# Fitting a helical minibinder to an oxidoreductase surface

This site on an NAD(P)H-dependent oxidoreductase from Bacillaceae poses a problem of mixed chemistry. Leucine and phenylalanine side chains lie among amides, carboxylates and lysines, so a binder must cover nonpolar surface while leaving polar groups access to water or a new partner. The starting design is a 70-residue minibinder that meets the site mainly through two helices.

Target sequence: MKIVGISGALSGQKTSQMVNDCLFAVKKANSDIELELIDLKDFDIEFMKGLPLSFYNDDTQAVVKKILKADCIVIGTPIYQASISGSLKNLLDLMPERAFKGKVVGYISNAGSDKHFMVAQFHLEPIIRFLGGIIPPKNIFVNFDHFDPEDNIIIDKRVKERITDFGTILVKMTEQLGSDY

Starting binder sequence: VSFFTDDDYDFDDLDDPDRRAMRRFVKFSAPTALAEAREDHGDNPTREQVAEIMDIFLGPKYEGYRKVNR

Predicted structure:
């Protein structure tokens, strides 16, 4: 079983840290799981041009291939301009048809105001469903106030508890999908 | 021990996408592993105690990249 975290921010550390915290919760729920963190800051992802994947650079192809091999995906994104990040949207544009078929796909988002708590539900969930992903019943929103301002570690106890529960549900759902085969 | 960072691991060939992903994963895992080691071993865990938790969390493919203590 392989679970891939995607950090959809090209700056800052909050998005990557909160995705990694979800991966830690997954590993605590089942220690046999292989984990990978894909931070978009580390890759030269080309802008989608309407071409087949083989026409893009090595980094673009490598990142898409890593995502396709996952059994479960955790997508992290900041909220920019009332939506998911442009870099994440571009990565999703590069996915082949039904790239998430047979996968559990959960998400975690962050913003500076609680008023954005539903943005990912309306802007990311339709994309996940279109690509064939199975979405867990609860996904996570994290306010900037719940991070330590110096090291970006999540410090809010309630948010930590939600991440623990999220990791447990992701593992359970992913195991159930594997057992149907 | 203070903490693990990518400086505690020697990742060569950073043109390789796999190595860049591995290095980044180490960076974000080290604070969590240190906190876990403190719960298990007290406020001043050894580097070996933190490294054990890192090895469990990251998996065996990362052990070959950890720096030898100098």
């Amino acid at each position: 079983m392989k679970i891939v975290g995607i950090s959809g921010a090209l700056s800052g550390q909050k998005t990557s840290q909160m995705v990694n915290d979800c991966l830690f919760a997954v590993k605590k729920a089942n220690s046999d799981i292989e984990l990978e963190l894909i931070d978009l800051k580390d890759f030269d992802i080309e802008f989608m041009k309407g071409l087949p994947l083989s026409f893009y650079n090595d980094d673009t192809q490598a990142v898409v291939k890593k995502i396709l091999k996952a059994d479960c995906i955790v997508i992290g994104t900041p909220i920019y301009q009332a939506s998911i990040s442009g870099s994440l949207k571009n990565l999703l544009d590069l996915m082949p048809e039904r790239a998430f078929k047979g996968k559990v796909v959960g998400y975690i988002s962050n913003a500076g105001s609680d008023k954005h708590f539903m943005v990912a539900q309306f802007h990311l969930e339709p994309i996940i469903r279109f690509l064939g992903g199975i979405i867990p019943p609860k996904n996570i929103f994290v306010n900037f106030d719940h991070f330590d301002p110096e090291d970006n570690i999540i410090i809010d106890k309630r948010v930590k508890e939600r991440i623990t529960d999220f990791g447990t549900i992701l593992v359970k759902m992913t195991e159930q999908l594997g057992s149907d085969y | 021990v203070s903490f693990f960072t990518d400086d505690d691991y020697d990742f060569d060939d950073l043109d390789d996408p796999d190595r860049r992903a591995m290095r980044r994963f180490v960076k974000f895992s080290a604070p969590t592993a240190l906190a876990e080691a403190r719960e298990d071993h007290g406020d001043n865990p050894t580097r070996e105690q933190v490294a054990e938790i890192m090895d469990i969390f990251l998996g065996p493919k990362y052990e070959g990249y950890r720096k030898v203590n100098r």

All structures and outcomes here are computed predictions rather than measurements, and real binding may differ. Each trial modifies the best design so far, called the parent, and its replacements carry forward only if the variant outperforms that parent.

## The contact faces of the two helices

Trial 1 combines p.Asp18Glu, p.Arg20Lys and p.Ser29Gln in helix 1, and greatly underperforms the parent in silico. In the parent, binder Asp18 forms a salt bridge with target Lys66, and binder Ser29 grazes target Asn20. Binder Arg20 pairs with the target's Asp59, lies against Phe43 and hydrogen-bonds to the Asp42 backbone. The variant cannot be placed reliably, so the cause is unclear, but conserving charge is evidently not enough.

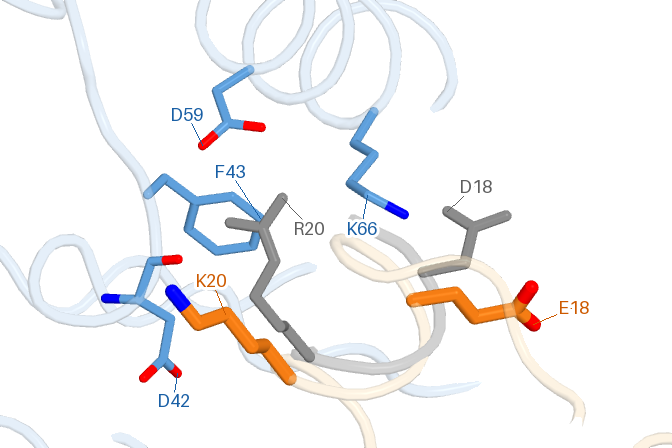
The p.Arg20Lys and p.Asp18Glu replacements are overlaid on the parent's pose, with old side chains gray, new ones orange, and target Asp42, Phe43, Asp59 and Lys66 blue. Only one of the repeated predictions is pictured each time, with dashes for its possible hydrogen bonds; the discussion ignores those that don't recur across predictions.

Trial 2, with p.Lys27Arg, p.Ile56Leu and p.Phe57Tyr, underperforms in silico. Binder Lys27 and Ile56 originally only skim the target, whereas Phe57 on helix 2 nestles among the target's Leu23, Phe24, Lys27 and Leu35. A tyrosine hydroxyl might be costly in that largely nonpolar setting, although the variant yields no dependable pose and the replacements cannot be separated.

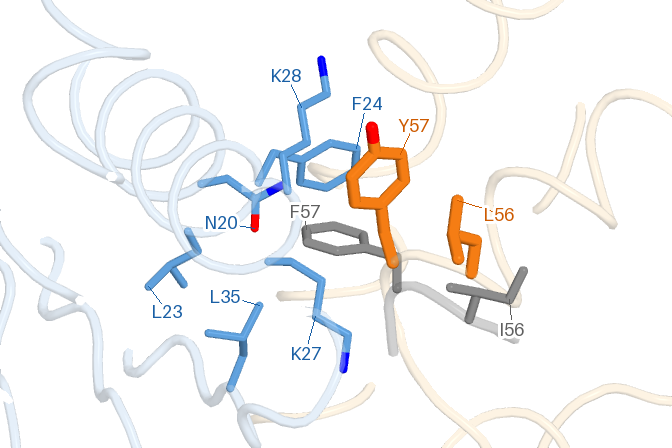
The p.Phe57Tyr and p.Ile56Leu replacements appear with target Asn20, Leu23, Phe24, Lys27, Lys28 and Leu35.

In trial 3, p.Phe25Ser, p.Ser29His and p.Glu36Tyr together underperform by a wide margin in silico. The parent's Phe25 covers target Asn20, Leu23, Leu35 and Leu37, while its Glu36 rests on target Phe24 and pairs with Lys28. No trustworthy complex emerges for the variant. Losing a large hydrophobic side chain and losing a salt bridge are both plausible causes.

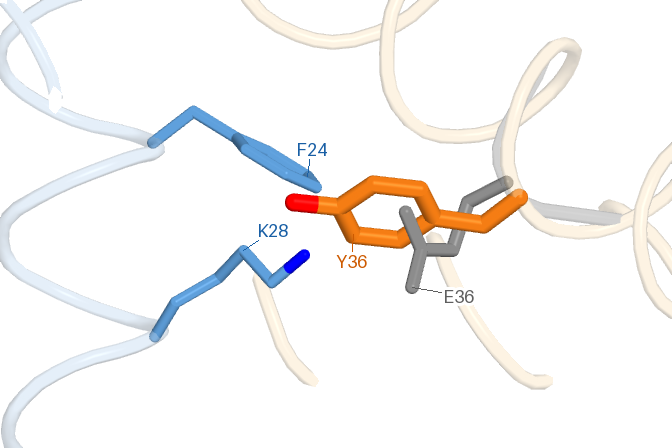
Superimposed on the parent's pose, p.Glu36Tyr is shown beside target Phe24 and Lys28.

Trial 4 makes p.Ile56Pro alone, which severely underperforms in silico. Binder Ile56 has only a glancing contact with target Lys27, yet the proline variant has no reliable placement. Proline lacks the backbone NH that a helix uses for hydrogen bonding, so the likely problem is distortion of helix 2.

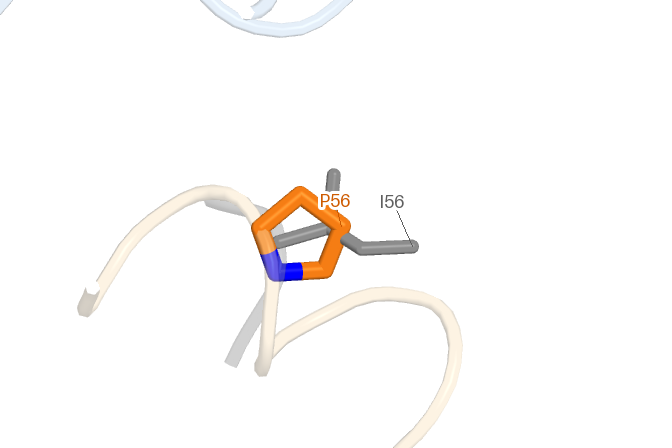
The p.Ile56Pro replacement is shown with no target residue near enough to draw.

## Along the target's strand and nearby carboxylates

Trial 5 introduces p.Ala21Ile, p.Phe25Trp and p.Ile56Val, and roughly matches the parent in silico. Binder Ala21 scarcely reaches the target, whereas Ile21 leans on the target's Glu36, Phe43 and Lys66. Binder Trp25 still covers target Leu35 and Leu37 and hydrogen-bonds to Asn20, but loses Leu23. Binder Val56 stays peripheral, and binder Pro17 leaves target Ala62. Gains and losses may cancel, and the starting design remains the parent.

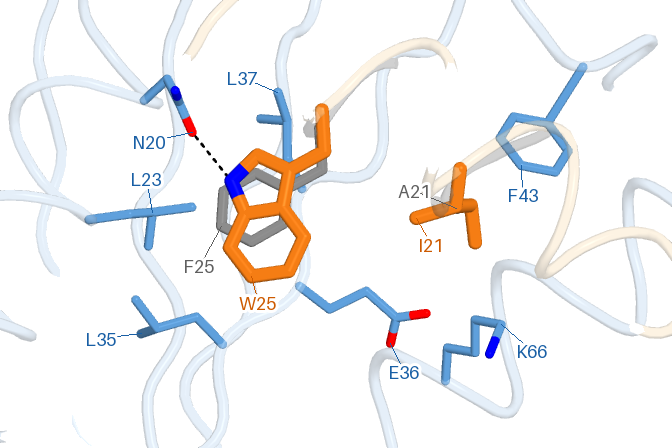
The p.Phe25Trp and p.Ala21Ile replacements are drawn with target Asn20, Leu23, Leu35, Glu36, Leu37, Phe43 and Lys66.

With p.Ala21Ser, trial 6 outperforms the parent in silico. Unlike alanine, the serine hydrogen-bonds to target Glu36 and to the backbone of target Leu37, although binder Phe28 loses contact with that leucine. A small hydroxyl seems well suited to the polar groups along this strand. Ser21 is carried forward.

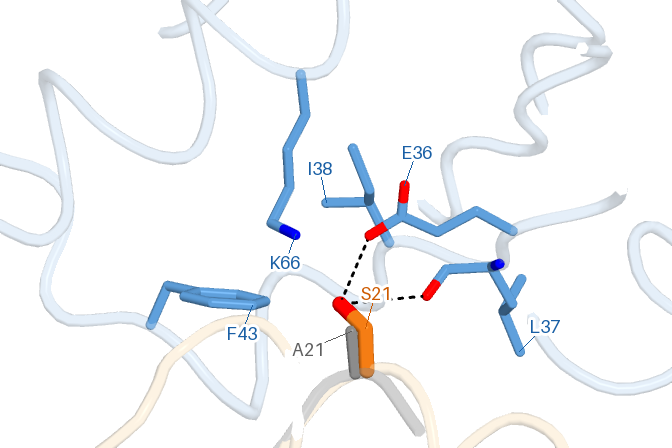
Target Glu36, Leu37, Ile38, Phe43 and Lys66 surround p.Ala21Ser.

Trial 7 tests p.Arg24Ser, which outperforms in silico and is retained. Binder Arg24 forms salt bridges with target Asp39 and Asp42, while serine offers just a hydrogen bond to Asp42. The contacts alone do not explain the gain. One possibility is that exposed salt bridges repay little of the cost of immobilizing a long side chain.

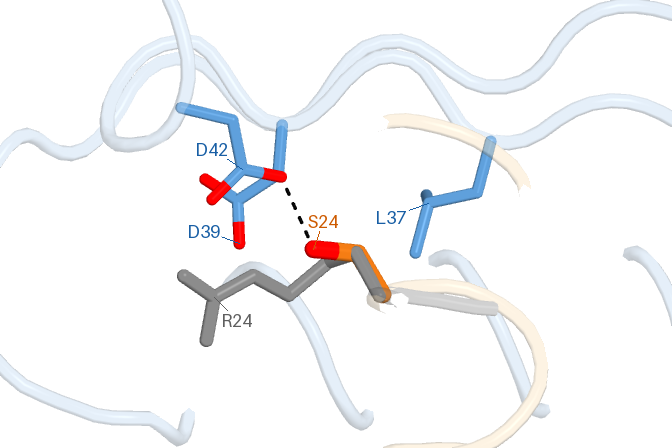
The p.Arg24Ser replacement sits beside target Leu37, Asp39 and Asp42.

## Around the target's Phe24 helix

Trial 8 brings together p.Phe25Lys, p.Ala35Val and p.Phe57Trp, and the variant heavily underperforms in silico. Binder Lys25 touches target Leu35 and hydrogen-bonds to its backbone, but gives up the rest of the phenylalanine's patch. Binder Trp57 keeps only target Phe24, which binder Ile53 now leaves. Binder Val35 makes no lasting contact, though binder Pro31 meets target Ile153. Placing a charge beside leucines is a likely penalty, and the bulky indole may add another.

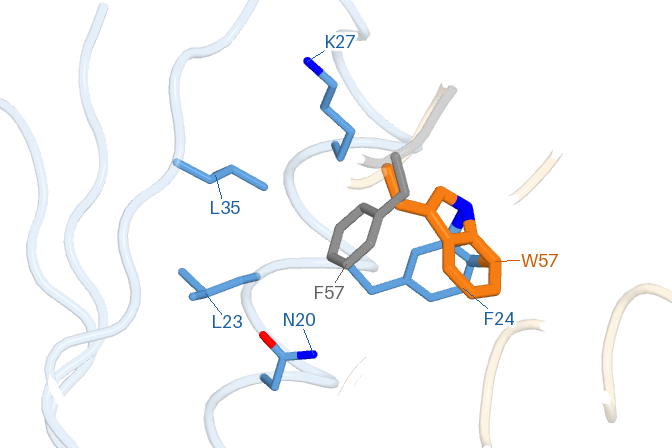
The p.Phe57Trp replacement is viewed with target Asn20, Leu23, Phe24, Lys27 and Leu35.

In trial 9, the combination of p.Pro17Asp, p.Glu36Gln and p.Phe57Leu outperforms the parent in silico. Binder Asp17 keeps proline's contact with target Ala62 and adds a salt bridge to Lys66. Binder Gln36 stays on target Phe24 without the old bridge to Lys28, and the footprint of binder position 57 shrinks to Phe24 alone. Binder Ser21 also loses its bond to target Glu36, and binder Phe25 parts from target Leu23. The new charge pair may outweigh these losses, but its effect is not isolated. All three replacements carry forward.

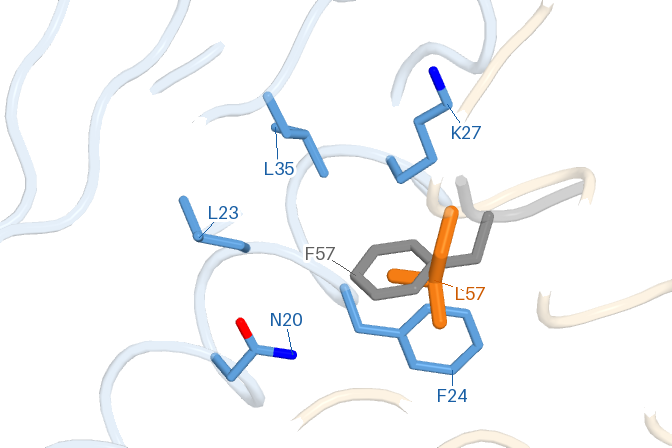
Target Asn20, Leu23, Phe24, Lys27 and Leu35 frame p.Phe57Leu.

Trial 10 applies p.Pro31Lys, p.Ile56Phe and p.Glu63Ala, outperforming in silico to become the new parent. Binder Lys31 trades proline's contact with target Asp151 for a hydrogen bond to Gln13 and packing against Gln17 and Ile153. Where binder Ile56 meets only target Lys27, Phe56 also spans Phe24, Lys28 and Ser31. Binder Ala35 settles against target Ile153, and binder position 63 has no persistent contact before or after. Broader coverage and removal of a helical proline could both contribute.

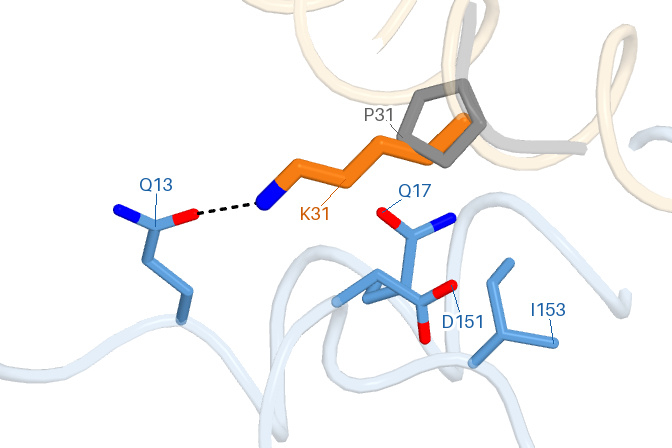
The p.Pro31Lys replacement appears among target Gln13, Gln17, Asp151 and Ile153.

## Along the length of helix 1

Trial 11, p.Arg20Gly, underperforms in silico. Glycine gives up arginine's salt bridge to target Asp59 and only brushes Asp42 and Phe43. Nearby, binder Asp17 loses its packing and salt bridge, holding target Lys66 through a backbone hydrogen bond instead, while binder Ser21 regains its bond to target Glu36. Arginine probably anchors this end of the helix, which glycine may also make more flexible.

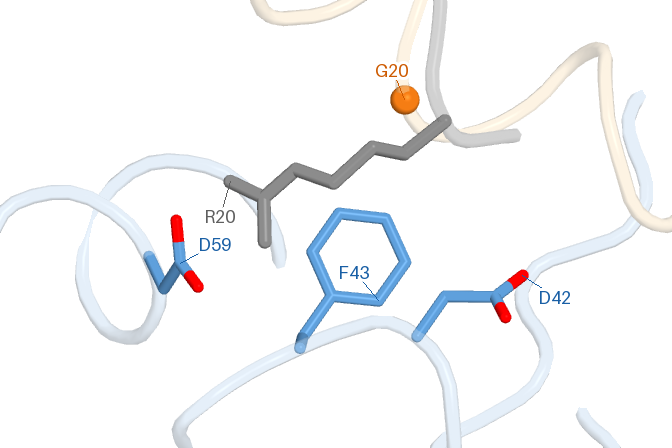
The p.Arg20Gly replacement is shown against target Asp42, Phe43 and Asp59.

Trial 12 makes p.Phe28Tyr and comes out about level with the parent in silico. Either ring lies across target Gln13, Ser16, Gln17 and Asn20, with a hydrogen bond from the binder backbone to Gln17. Tyrosine also reaches target Leu37, but its hydroxyl gains no hydrogen bond to the target, suggesting that the ring does the work. Phe28 stays.

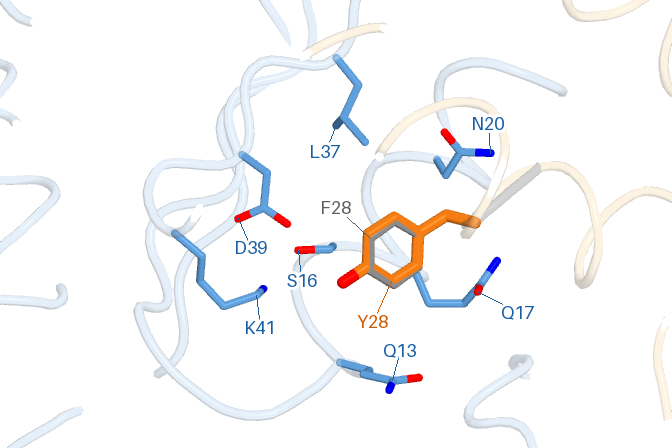
Target Gln13, Ser16, Gln17, Asn20, Leu37, Asp39 and Lys41 are drawn around p.Phe28Tyr.

For p.Asp16Ser, in trial 13, performance in silico is essentially unchanged. Binder Asp16 sits near the like charge of target Asp59, and serine removes that pairing without forming a stable contact. Water may already screen the repulsion. The parent keeps Asp16.

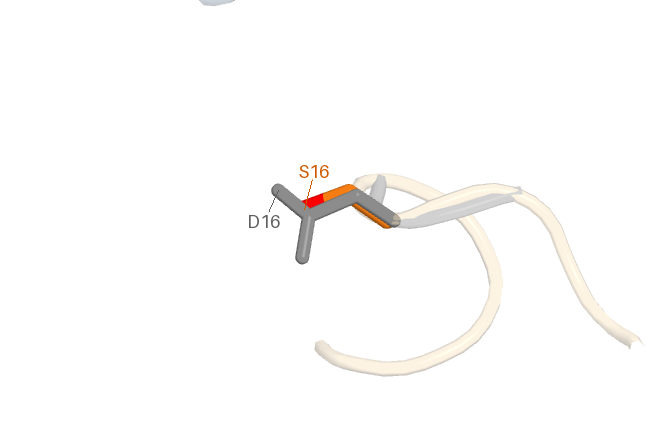
The p.Asp16Ser replacement appears without target residues, as none lies close enough to draw.

Trial 14 introduces p.Lys31Ala and performs on a par with the parent in silico. Alanine preserves contact with target Ile153 but drops those with Gln13 and Gln17. Lysine's hydrogen bond therefore seems dispensable, which points toward Phe56 or proline removal as likelier explanations for trial 10. Lys31 remains.

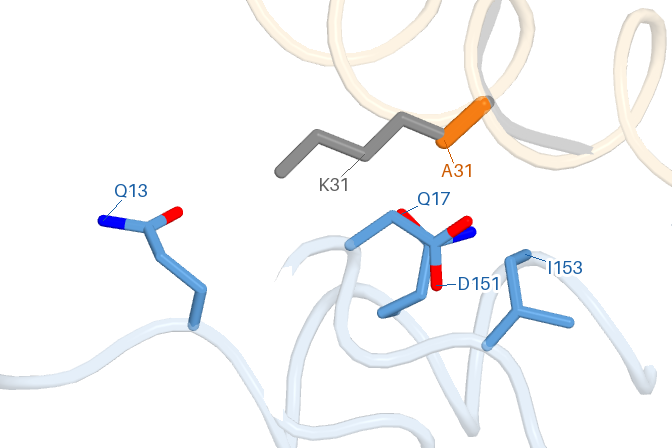
The p.Lys31Ala replacement is pictured with target Gln13, Gln17, Asp151 and Ile153.

In trial 15, the reversion p.Gln36Glu makes little difference in silico. Both side chains rest on target Phe24, and glutamate does not recover its earlier salt bridge to target Lys28. Charge appears to matter little here, and Gln36 is kept.

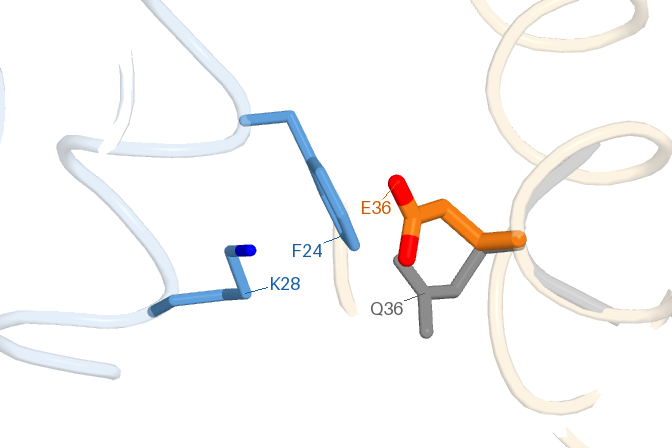
Target Phe24 and Lys28 accompany p.Gln36Glu.

## The whole interface

The best design comes from trial 10 and far outperforms the start in silico, with a confidently predicted interface. It carries p.Pro17Asp, p.Ala21Ser, p.Arg24Ser, p.Pro31Lys, p.Glu36Gln, p.Ile56Phe, p.Phe57Leu and p.Glu63Ala.

Final binder sequence: VSFFTDDDYDFDDLDDDDRRSMRSFVKFSAKTALAQAREDHGDNPTREQVAEIMDFLLGPKYAGYRKVNR

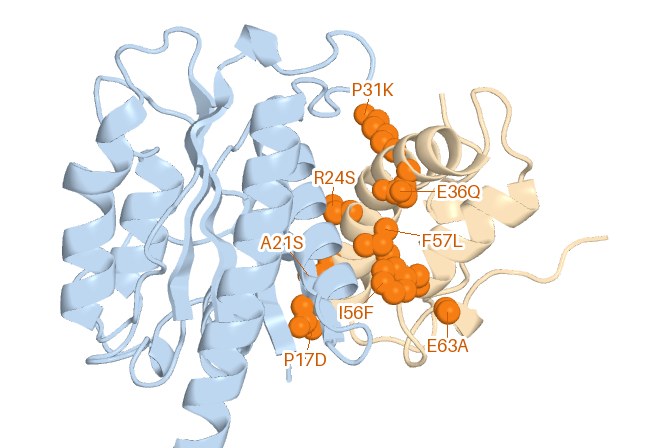
The final complex shows the target in pale blue and the binder in pale orange, with side chains that differ from the start as orange spheres.

The predictions favor a polar beginning to helix 1: arginine at binder position 20, facing target Asp42, Phe43 and Asp59, and serines at 21 and 24 to hydrogen-bond with the target's Leu37 backbone and Asp42. Carboxylates at binder positions 17 and 18 complement target Lys66, though neither is tested alone.

Farther along, the favored design uses aromatic rings at binder positions 25 and 28 to cover the target's strand leucines and the amides of its neighboring helix. Hydrophobic binder residues Ile53, Phe56 and Leu57 gather around target Phe24. Binder positions 16, 31 and 36 tolerate the individual charge changes tried.

The models argue most directly against proline at binder position 56 and glycine at 20. Less certainly, because these replacements come in groups, they disfavor serine or lysine at 25 and rings larger than phenylalanine at 57.